# Fitting a nanobody to a surface of mixed charge and hydrophobicity

The site on this PD(D/E)XK endonuclease domain-containing protein from Salibacterium posed a mixed chemical problem. Arginines and a glutamate lay among nonpolar side chains, so a binder had to cover greasy surface without leaving buried polar groups unpaired. All structures and outcomes described here came from computation, not from experiment.

Target sequence: MAHKTAITGEVSELTVDRILLANGWQVSKPVVAEAYDRVVIDPANERRLKAQIKTMRVREDRDGALVIPATKGNGSPYTAEDCDLMIGVLGETIYVTETRGILEYWSDETTASQRWVSMEMPRPAGEMLVH

Starting nanobody: QVQLQESGGGLVQAGGSLRLSCTYSGQTGSIESIGWFRQAPGKERETVATIIVFFNNPQYADAVKGRFTISRDNAKDTVYLEMNSLKPEDTAVYYCASILAKDDGSNRRNWGQGTQVTVSS

Numbering is sequential along each chain, not by an antibody scheme. Headings give substitutions in the nanobody's binding loops (CDRs). Each variant was built on the current lead, initially the starting nanobody, and compared with it.

## Glutamate 32 to tryptophan, serine 33 to glutamine

Predicted binding was much weaker. In CDR1, Glu32 had formed salt bridges with target Arg100 and Arg115, while Ser33 hydrogen-bonded to the target's Gln114 backbone. The variant could not be placed reliably, perhaps reflecting lost charge or added bulk.

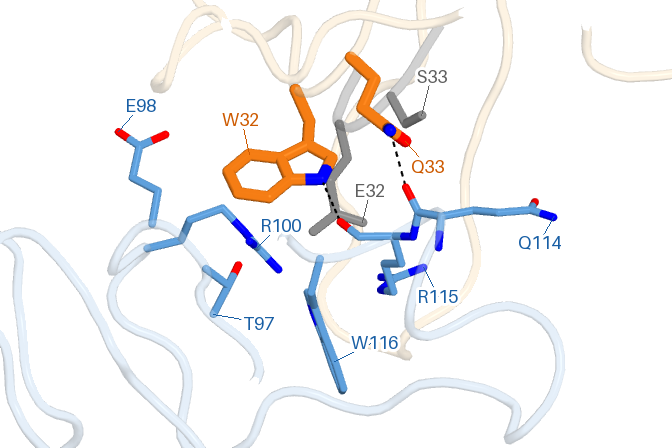
Tryptophan 32 and glutamine 33 near target Arg100, Gln114 and Arg115, with old side chains gray, new ones orange and target residues blue. Each close-up shows one of several predicted models, with close polar atoms joined by dashes; the text follows the consensus of the predictions, so the two can differ.

## Glutamate 32 to leucine, isoleucine 52 to threonine

The modelled interaction got weaker. Leu32 touched target Arg100 but could not form salt bridges. In CDR2, Ile52 had rested against target Gln114, Arg115, Trp116 and Val117, which the smaller, polar threonine only grazed.

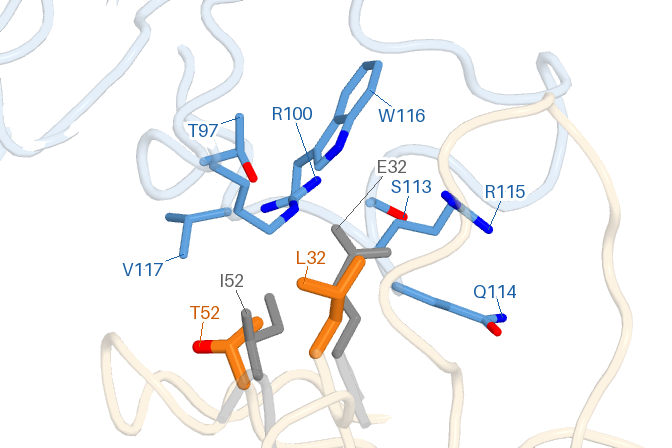
Leucine 32 and threonine 52 near target Arg100 and Gln114 through Val117.

## Phenylalanine 54 to histidine, aspartate 103 to tyrosine

This pair was expected to reduce affinity. His54 in CDR2 hydrogen-bonded to target Glu98 but gave up phenylalanine's contacts with target Arg47 and Leu85, possibly a poor trade for nonpolar packing. In CDR3, Tyr103 lost aspartate's contact with target Ile102.

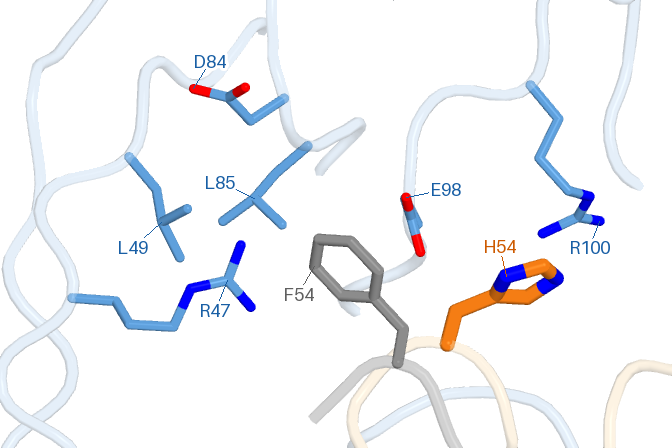
Histidine 54 near target Arg47, Leu85 and Glu98.

## Serine 33 to alanine, lysine 102 to leucine

Predicted binding was stronger, and this variant became the current lead. Ala33 traded serine's hydrogen bond for packing against target Arg115, while the binder's Phe37 and Ile99 reached target Gln114. CDR3 residue 102 made little contact either way, but removing its positive charge near target Arg100 and Arg115 may have eased repulsion.

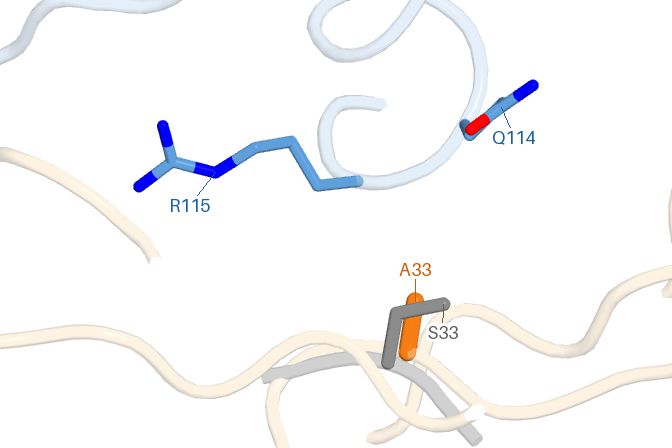
Alanine 33 beside target Gln114 and Arg115.

## Asparagine 57 to lysine, serine 106 to glycine

The modelled interaction strengthened, and both substitutions were carried forward. Lys57 in CDR2 lay against target Val117, as asparagine had. In CDR3, Gly106 exchanged serine's contact with target Trp106 for a backbone hydrogen bond to target Arg115, perhaps because the loop could settle closer.

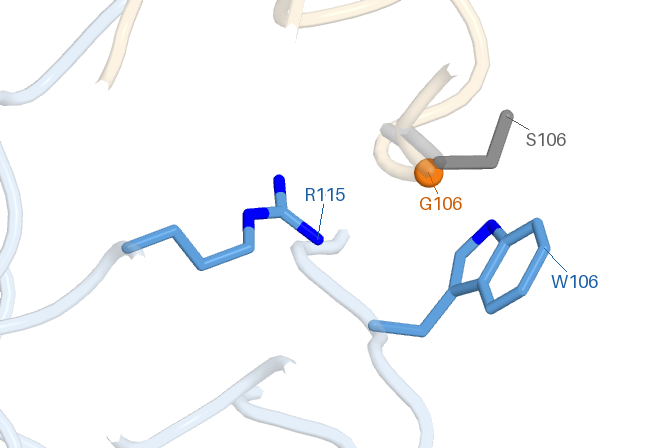
Glycine 106 near target Trp106 and Arg115.

## Alanine 33 to leucine, glycine 105 to isoleucine

Together these were expected to lower affinity. Leu33 contacted target Gln114 instead of Arg115. In CDR3, Gly105 had made backbone hydrogen bonds to target Trp106 and Arg115. Isoleucine lost both, and its packing on target Arg62, Ala65 and Trp106 apparently did not compensate.

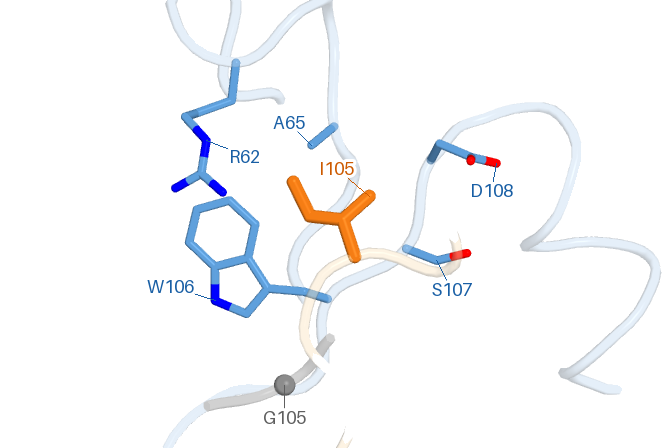
Isoleucine 105 near target Arg62, Ala65 and Trp106, with the old binder overlaid on the new pose.

## Isoleucine 52 to tyrosine, phenylalanine 55 to leucine

Predicted binding weakened sharply, and the nanobody adopted a different pose. Tyr52 retained only target Arg115. Phe55 in CDR2 had covered target Leu85, Val96 and Val117, whereas leucine lay along target Gln114 through Val117, leaving part of that hydrophobic patch behind.

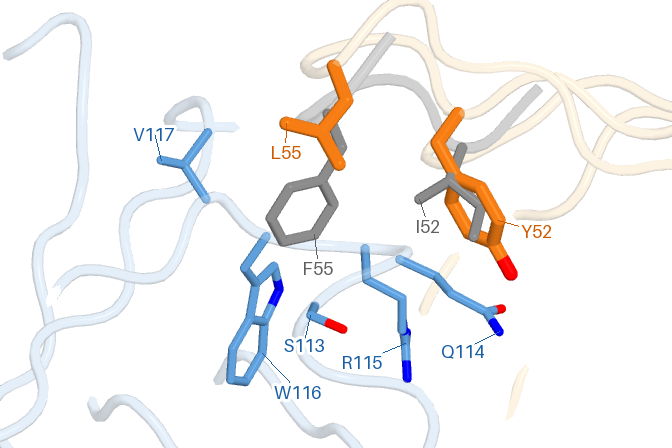
Tyrosine 52 and leucine 55 near target Gln114 through Val117, with the old binder overlaid on the new pose.

## Aspartate 104 to glutamate, glycine 106 to leucine

The modelled interaction was weaker. Glu104 lost aspartate's backbone hydrogen bond to target Trp106, and Leu106 swapped glycine's bond to target Arg115 for packing on target Ala65 and Ser107. The larger side chains may have displaced CDR3.

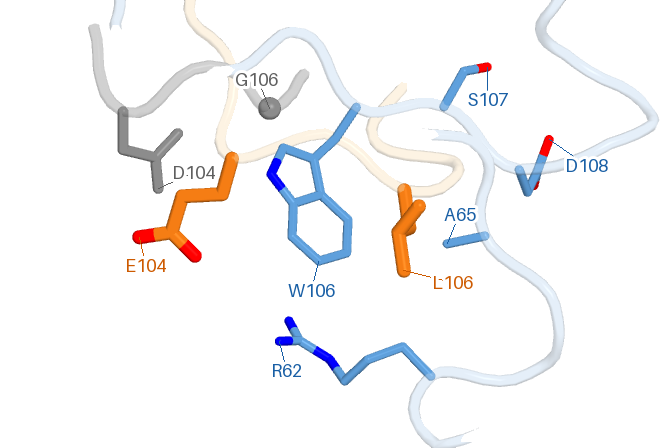
Glutamate 104 and leucine 106 near target Ala65, Trp106 and Ser107, with the old binder overlaid on the new pose.

## Isoleucine 52 to leucine, phenylalanine 54 to leucine

Predicted binding was essentially unchanged, so the current lead stayed. Leu52 kept target Arg115 and Val117 but lost Trp116. Leu54 left target Arg47 and Glu98 to cover target Leu85, Val96, Thr97 and Val117, while the binder's Phe55 reached target Trp25 and Leu49. One nonpolar arrangement seemed able to replace another.

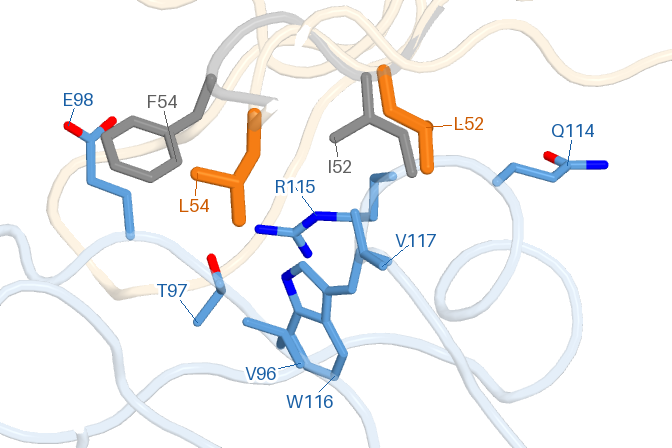
Leucines 52 and 54 near target Val96, Arg115 and Val117.

## Glutamate 32 to tyrosine, isoleucine 52 to arginine

A large drop in affinity was predicted. Both new residues hydrogen-bonded to the target's Arg115 backbone, and Arg52 formed a salt bridge with target Glu98. These gains apparently could not replace Glu32's salt bridge to target Arg115 and Ile52's nonpolar packing.

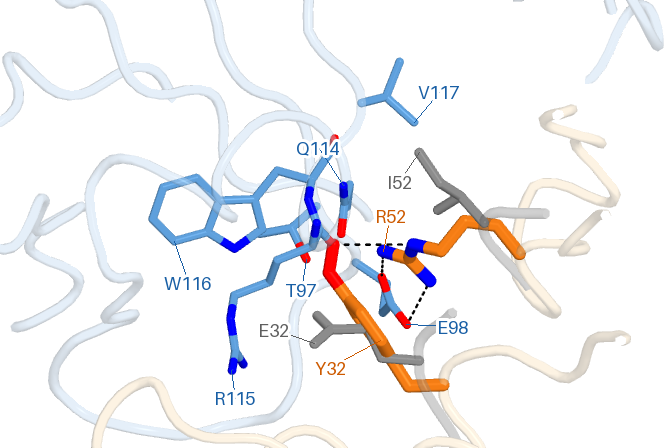
Tyrosine 32 and arginine 52 near target Glu98 and Arg115.

## Isoleucine 52 to phenylalanine, glycine 105 to methionine

The modelled interaction became far weaker. Phe52 still touched target Gln114 through Val117. Met105 lost glycine's bonds to target Trp106 and Arg115, but its backbone bonded to target Asp108, and other CDR3 residues took up Arg115. These contacts did not explain so large a decline.

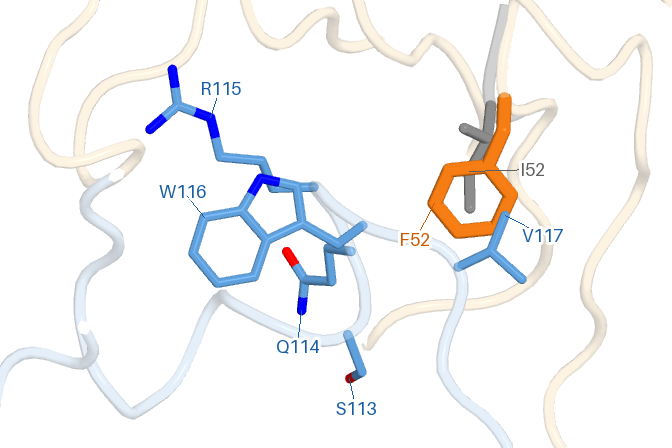
Phenylalanine 52 beside target Gln114 through Val117.

## Leucine 102 to valine, glycine 106 to lysine

Predicted binding weakened. The backbone hydrogen bond from residue 102 moved from target Arg100 to Arg115. Lys106 lost glycine's bond to target Arg115 and found no lasting partner, perhaps disfavored by its size and like charge.

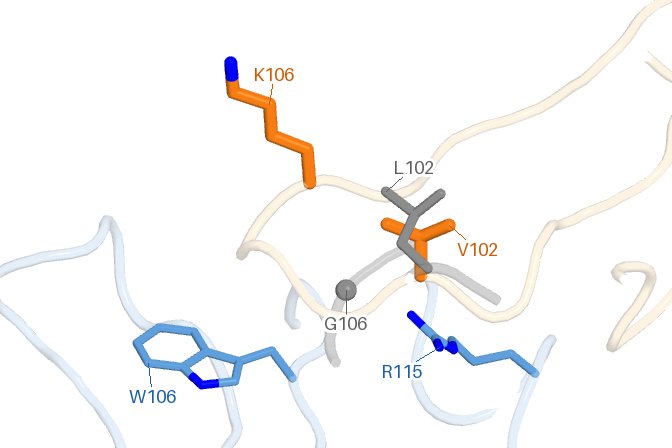
Valine 102 and lysine 106, shown with target Trp106 and Arg115.

## Proline 58 to leucine, asparagine 107 to glycine

These substitutions were expected to enhance affinity, and the variant became the current lead. CDR2 residue 58 had no persistent target contact before or after, and Gly107 in CDR3 largely lost asparagine's packing on target Arg115. The benefit may have been indirect, since the binder's Ile52 gained target Gln114 and its Phe55 gained target Thr97.

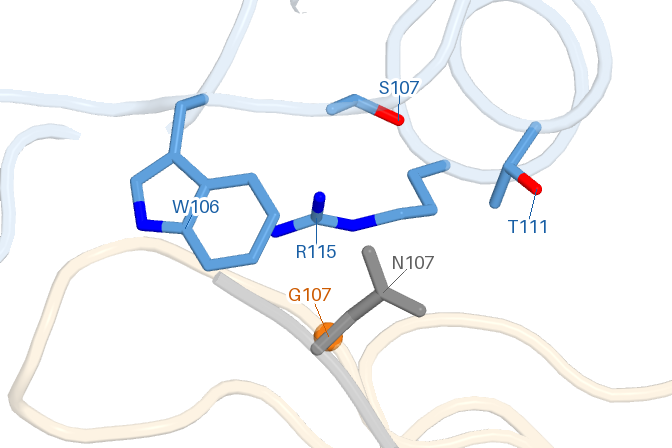
Glycine 107 near target Thr111 and Arg115.

## Glutamate 32 to proline, arginine 109 to lysine

Predicted binding was far weaker. Lys109 in CDR3 preserved arginine's hydrogen bond to target Gln114, but Pro32 lost the salt bridge to target Arg115 and made no stable contact. Position 32 was thus the likelier cause.

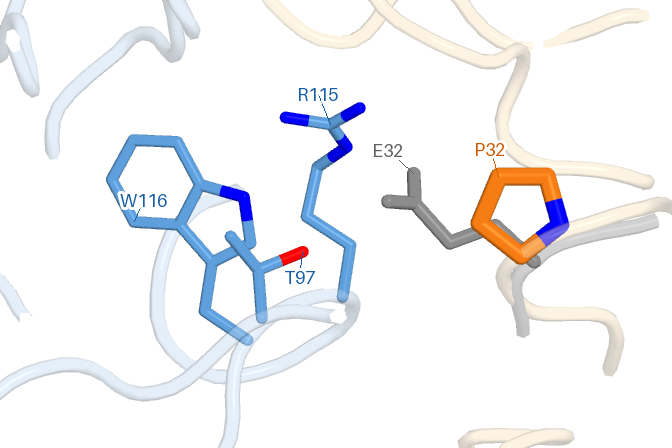
Proline 32 near target Arg115 and Trp116.

## Glutamate 32 to tyrosine, aspartate 104 to tyrosine

This pair was expected to reduce affinity greatly, and no dependable pose emerged. Glu32 had paired with target Arg115, and Asp104 had packed and hydrogen-bonded against target Trp106. Removing two acids from a binder facing arginines may have contributed.

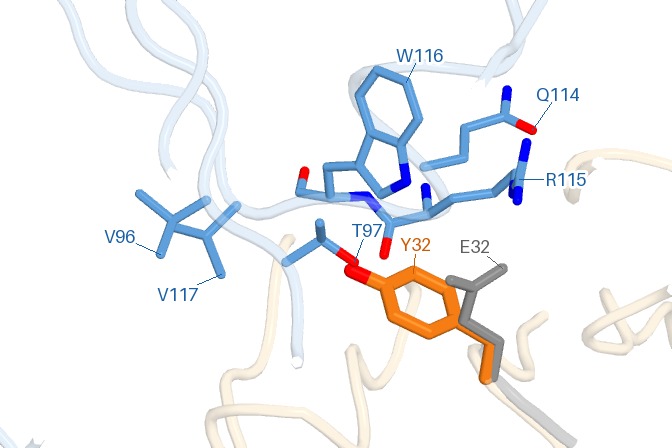
Tyrosine 32 near target Arg115 and Trp116, with the variant overlaid on the earlier design's pose.

## Isoleucine 52 to glutamine, alanine 101 to aspartate

The modelled interaction got much weaker. Asp101 in CDR3 kept alanine's contact with target Arg100 and added salt bridges to target Arg100 and Arg115. Gln52 bonded to the target's Arg115 backbone but packed only on Val117. Again, new polar contacts apparently failed to make up for isoleucine's fit.

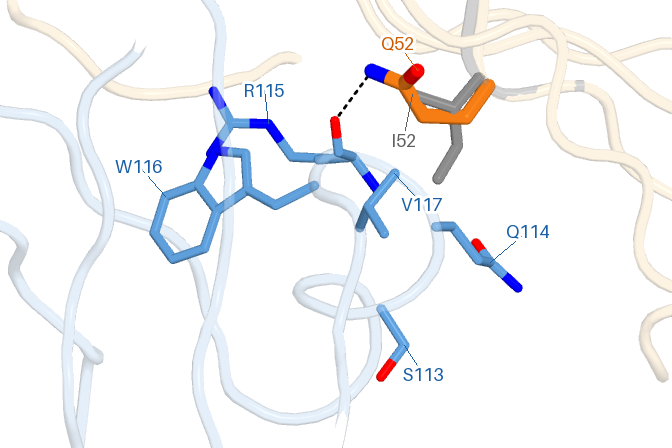
Glutamine 52 beside target Gln114 through Val117.

## Leucine 102 to tryptophan, aspartate 103 to valine

Lower affinity was predicted. Trp102 lost leucine's backbone hydrogen bond to target Arg100, while Val103, like aspartate, merely brushed target Ile102. The added hydrophobic surface seemed to have nothing to pack against.

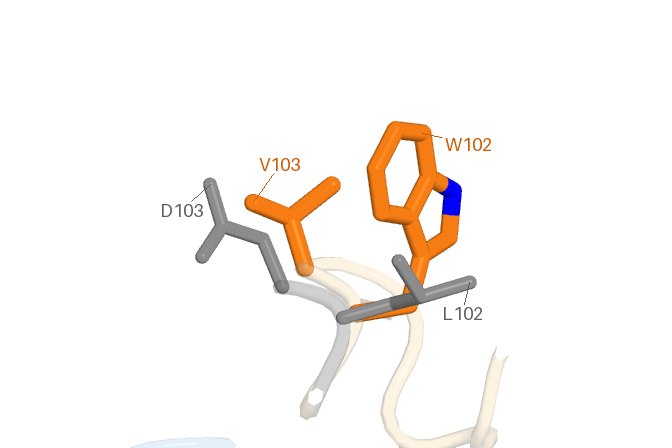
Tryptophan 102 and valine 103, with no target residue close enough to draw.

## Glycine 105 to serine, glycine 106 to methionine

Predicted binding was weaker. Met106 kept the backbone bond to target Arg115 and added packing on target Ala65 and Trp106. However, Ser105 lost both of glycine's hydrogen bonds, and the binder's Asp104 lost its bond to target Trp106, suggesting a disturbed loop.

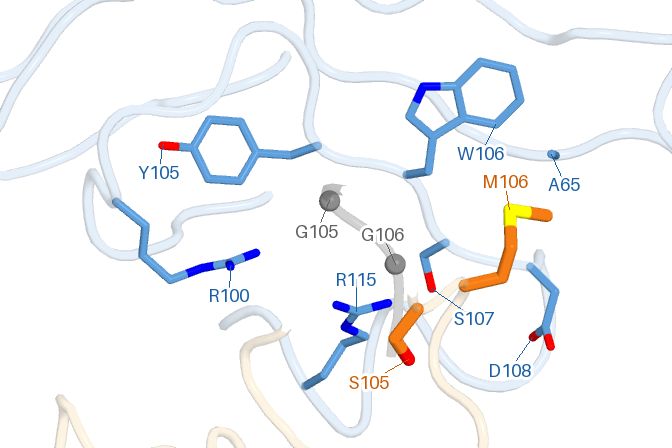
Serine 105 and methionine 106 near target Ala65, Trp106 and Arg115.

## The resulting nanobody

The best design combined serine 33 to alanine, asparagine 57 to lysine, proline 58 to leucine, lysine 102 to leucine, serine 106 to glycine and asparagine 107 to glycine. Its interface was modelled with confidence, and its predicted binding was far stronger than at the start.

Final sequence: QVQLQESGGGLVQAGGSLRLSCTYSGQTGSIEAIGWFRQAPGKERETVATIIVFFNKLQYADAVKGRFTISRDNAKDTVYLEMNSLKPEDTAVYYCASILALDDGGGRRNWGQGTQVTVSS

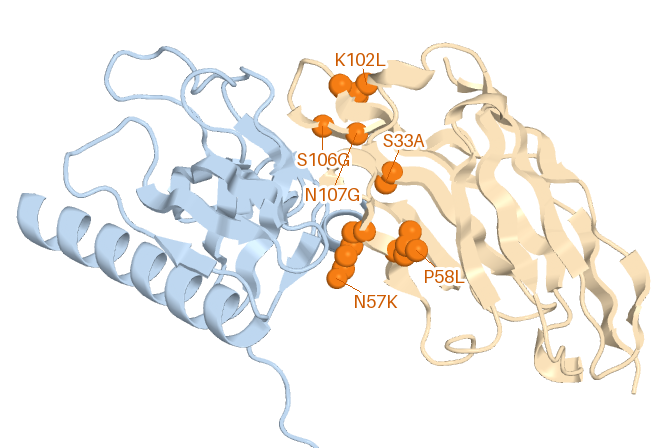
The final complex, with the target pale blue, the binder pale orange and side chains that differ from the start as orange spheres.

## What this target wants from a binder

Substitutions came in pairs, so individual preferences remain inferences. The predictions favor an acid at binder position 32 facing target Arg115, with a small neighbor at 33. They favor a branched aliphatic residue at 52 against target Gln114 through Val117, and hydrophobic residues at 54 and 55 over target Leu85, Val96 and Val117. The binder's Phe37, Thr47 and Arg109 supported this arrangement through target Gln114.

In CDR3, the predictions favor leucine at 102, aspartate at 104 and glycines at 105 through 107, with the backbone hydrogen-bonding to target Arg100, Trp106 and Arg115. They argue against removing the charge at 32, placing polar or aromatic residues at 52, or adding side chains at 105 and 106, even when doing so creates new contacts.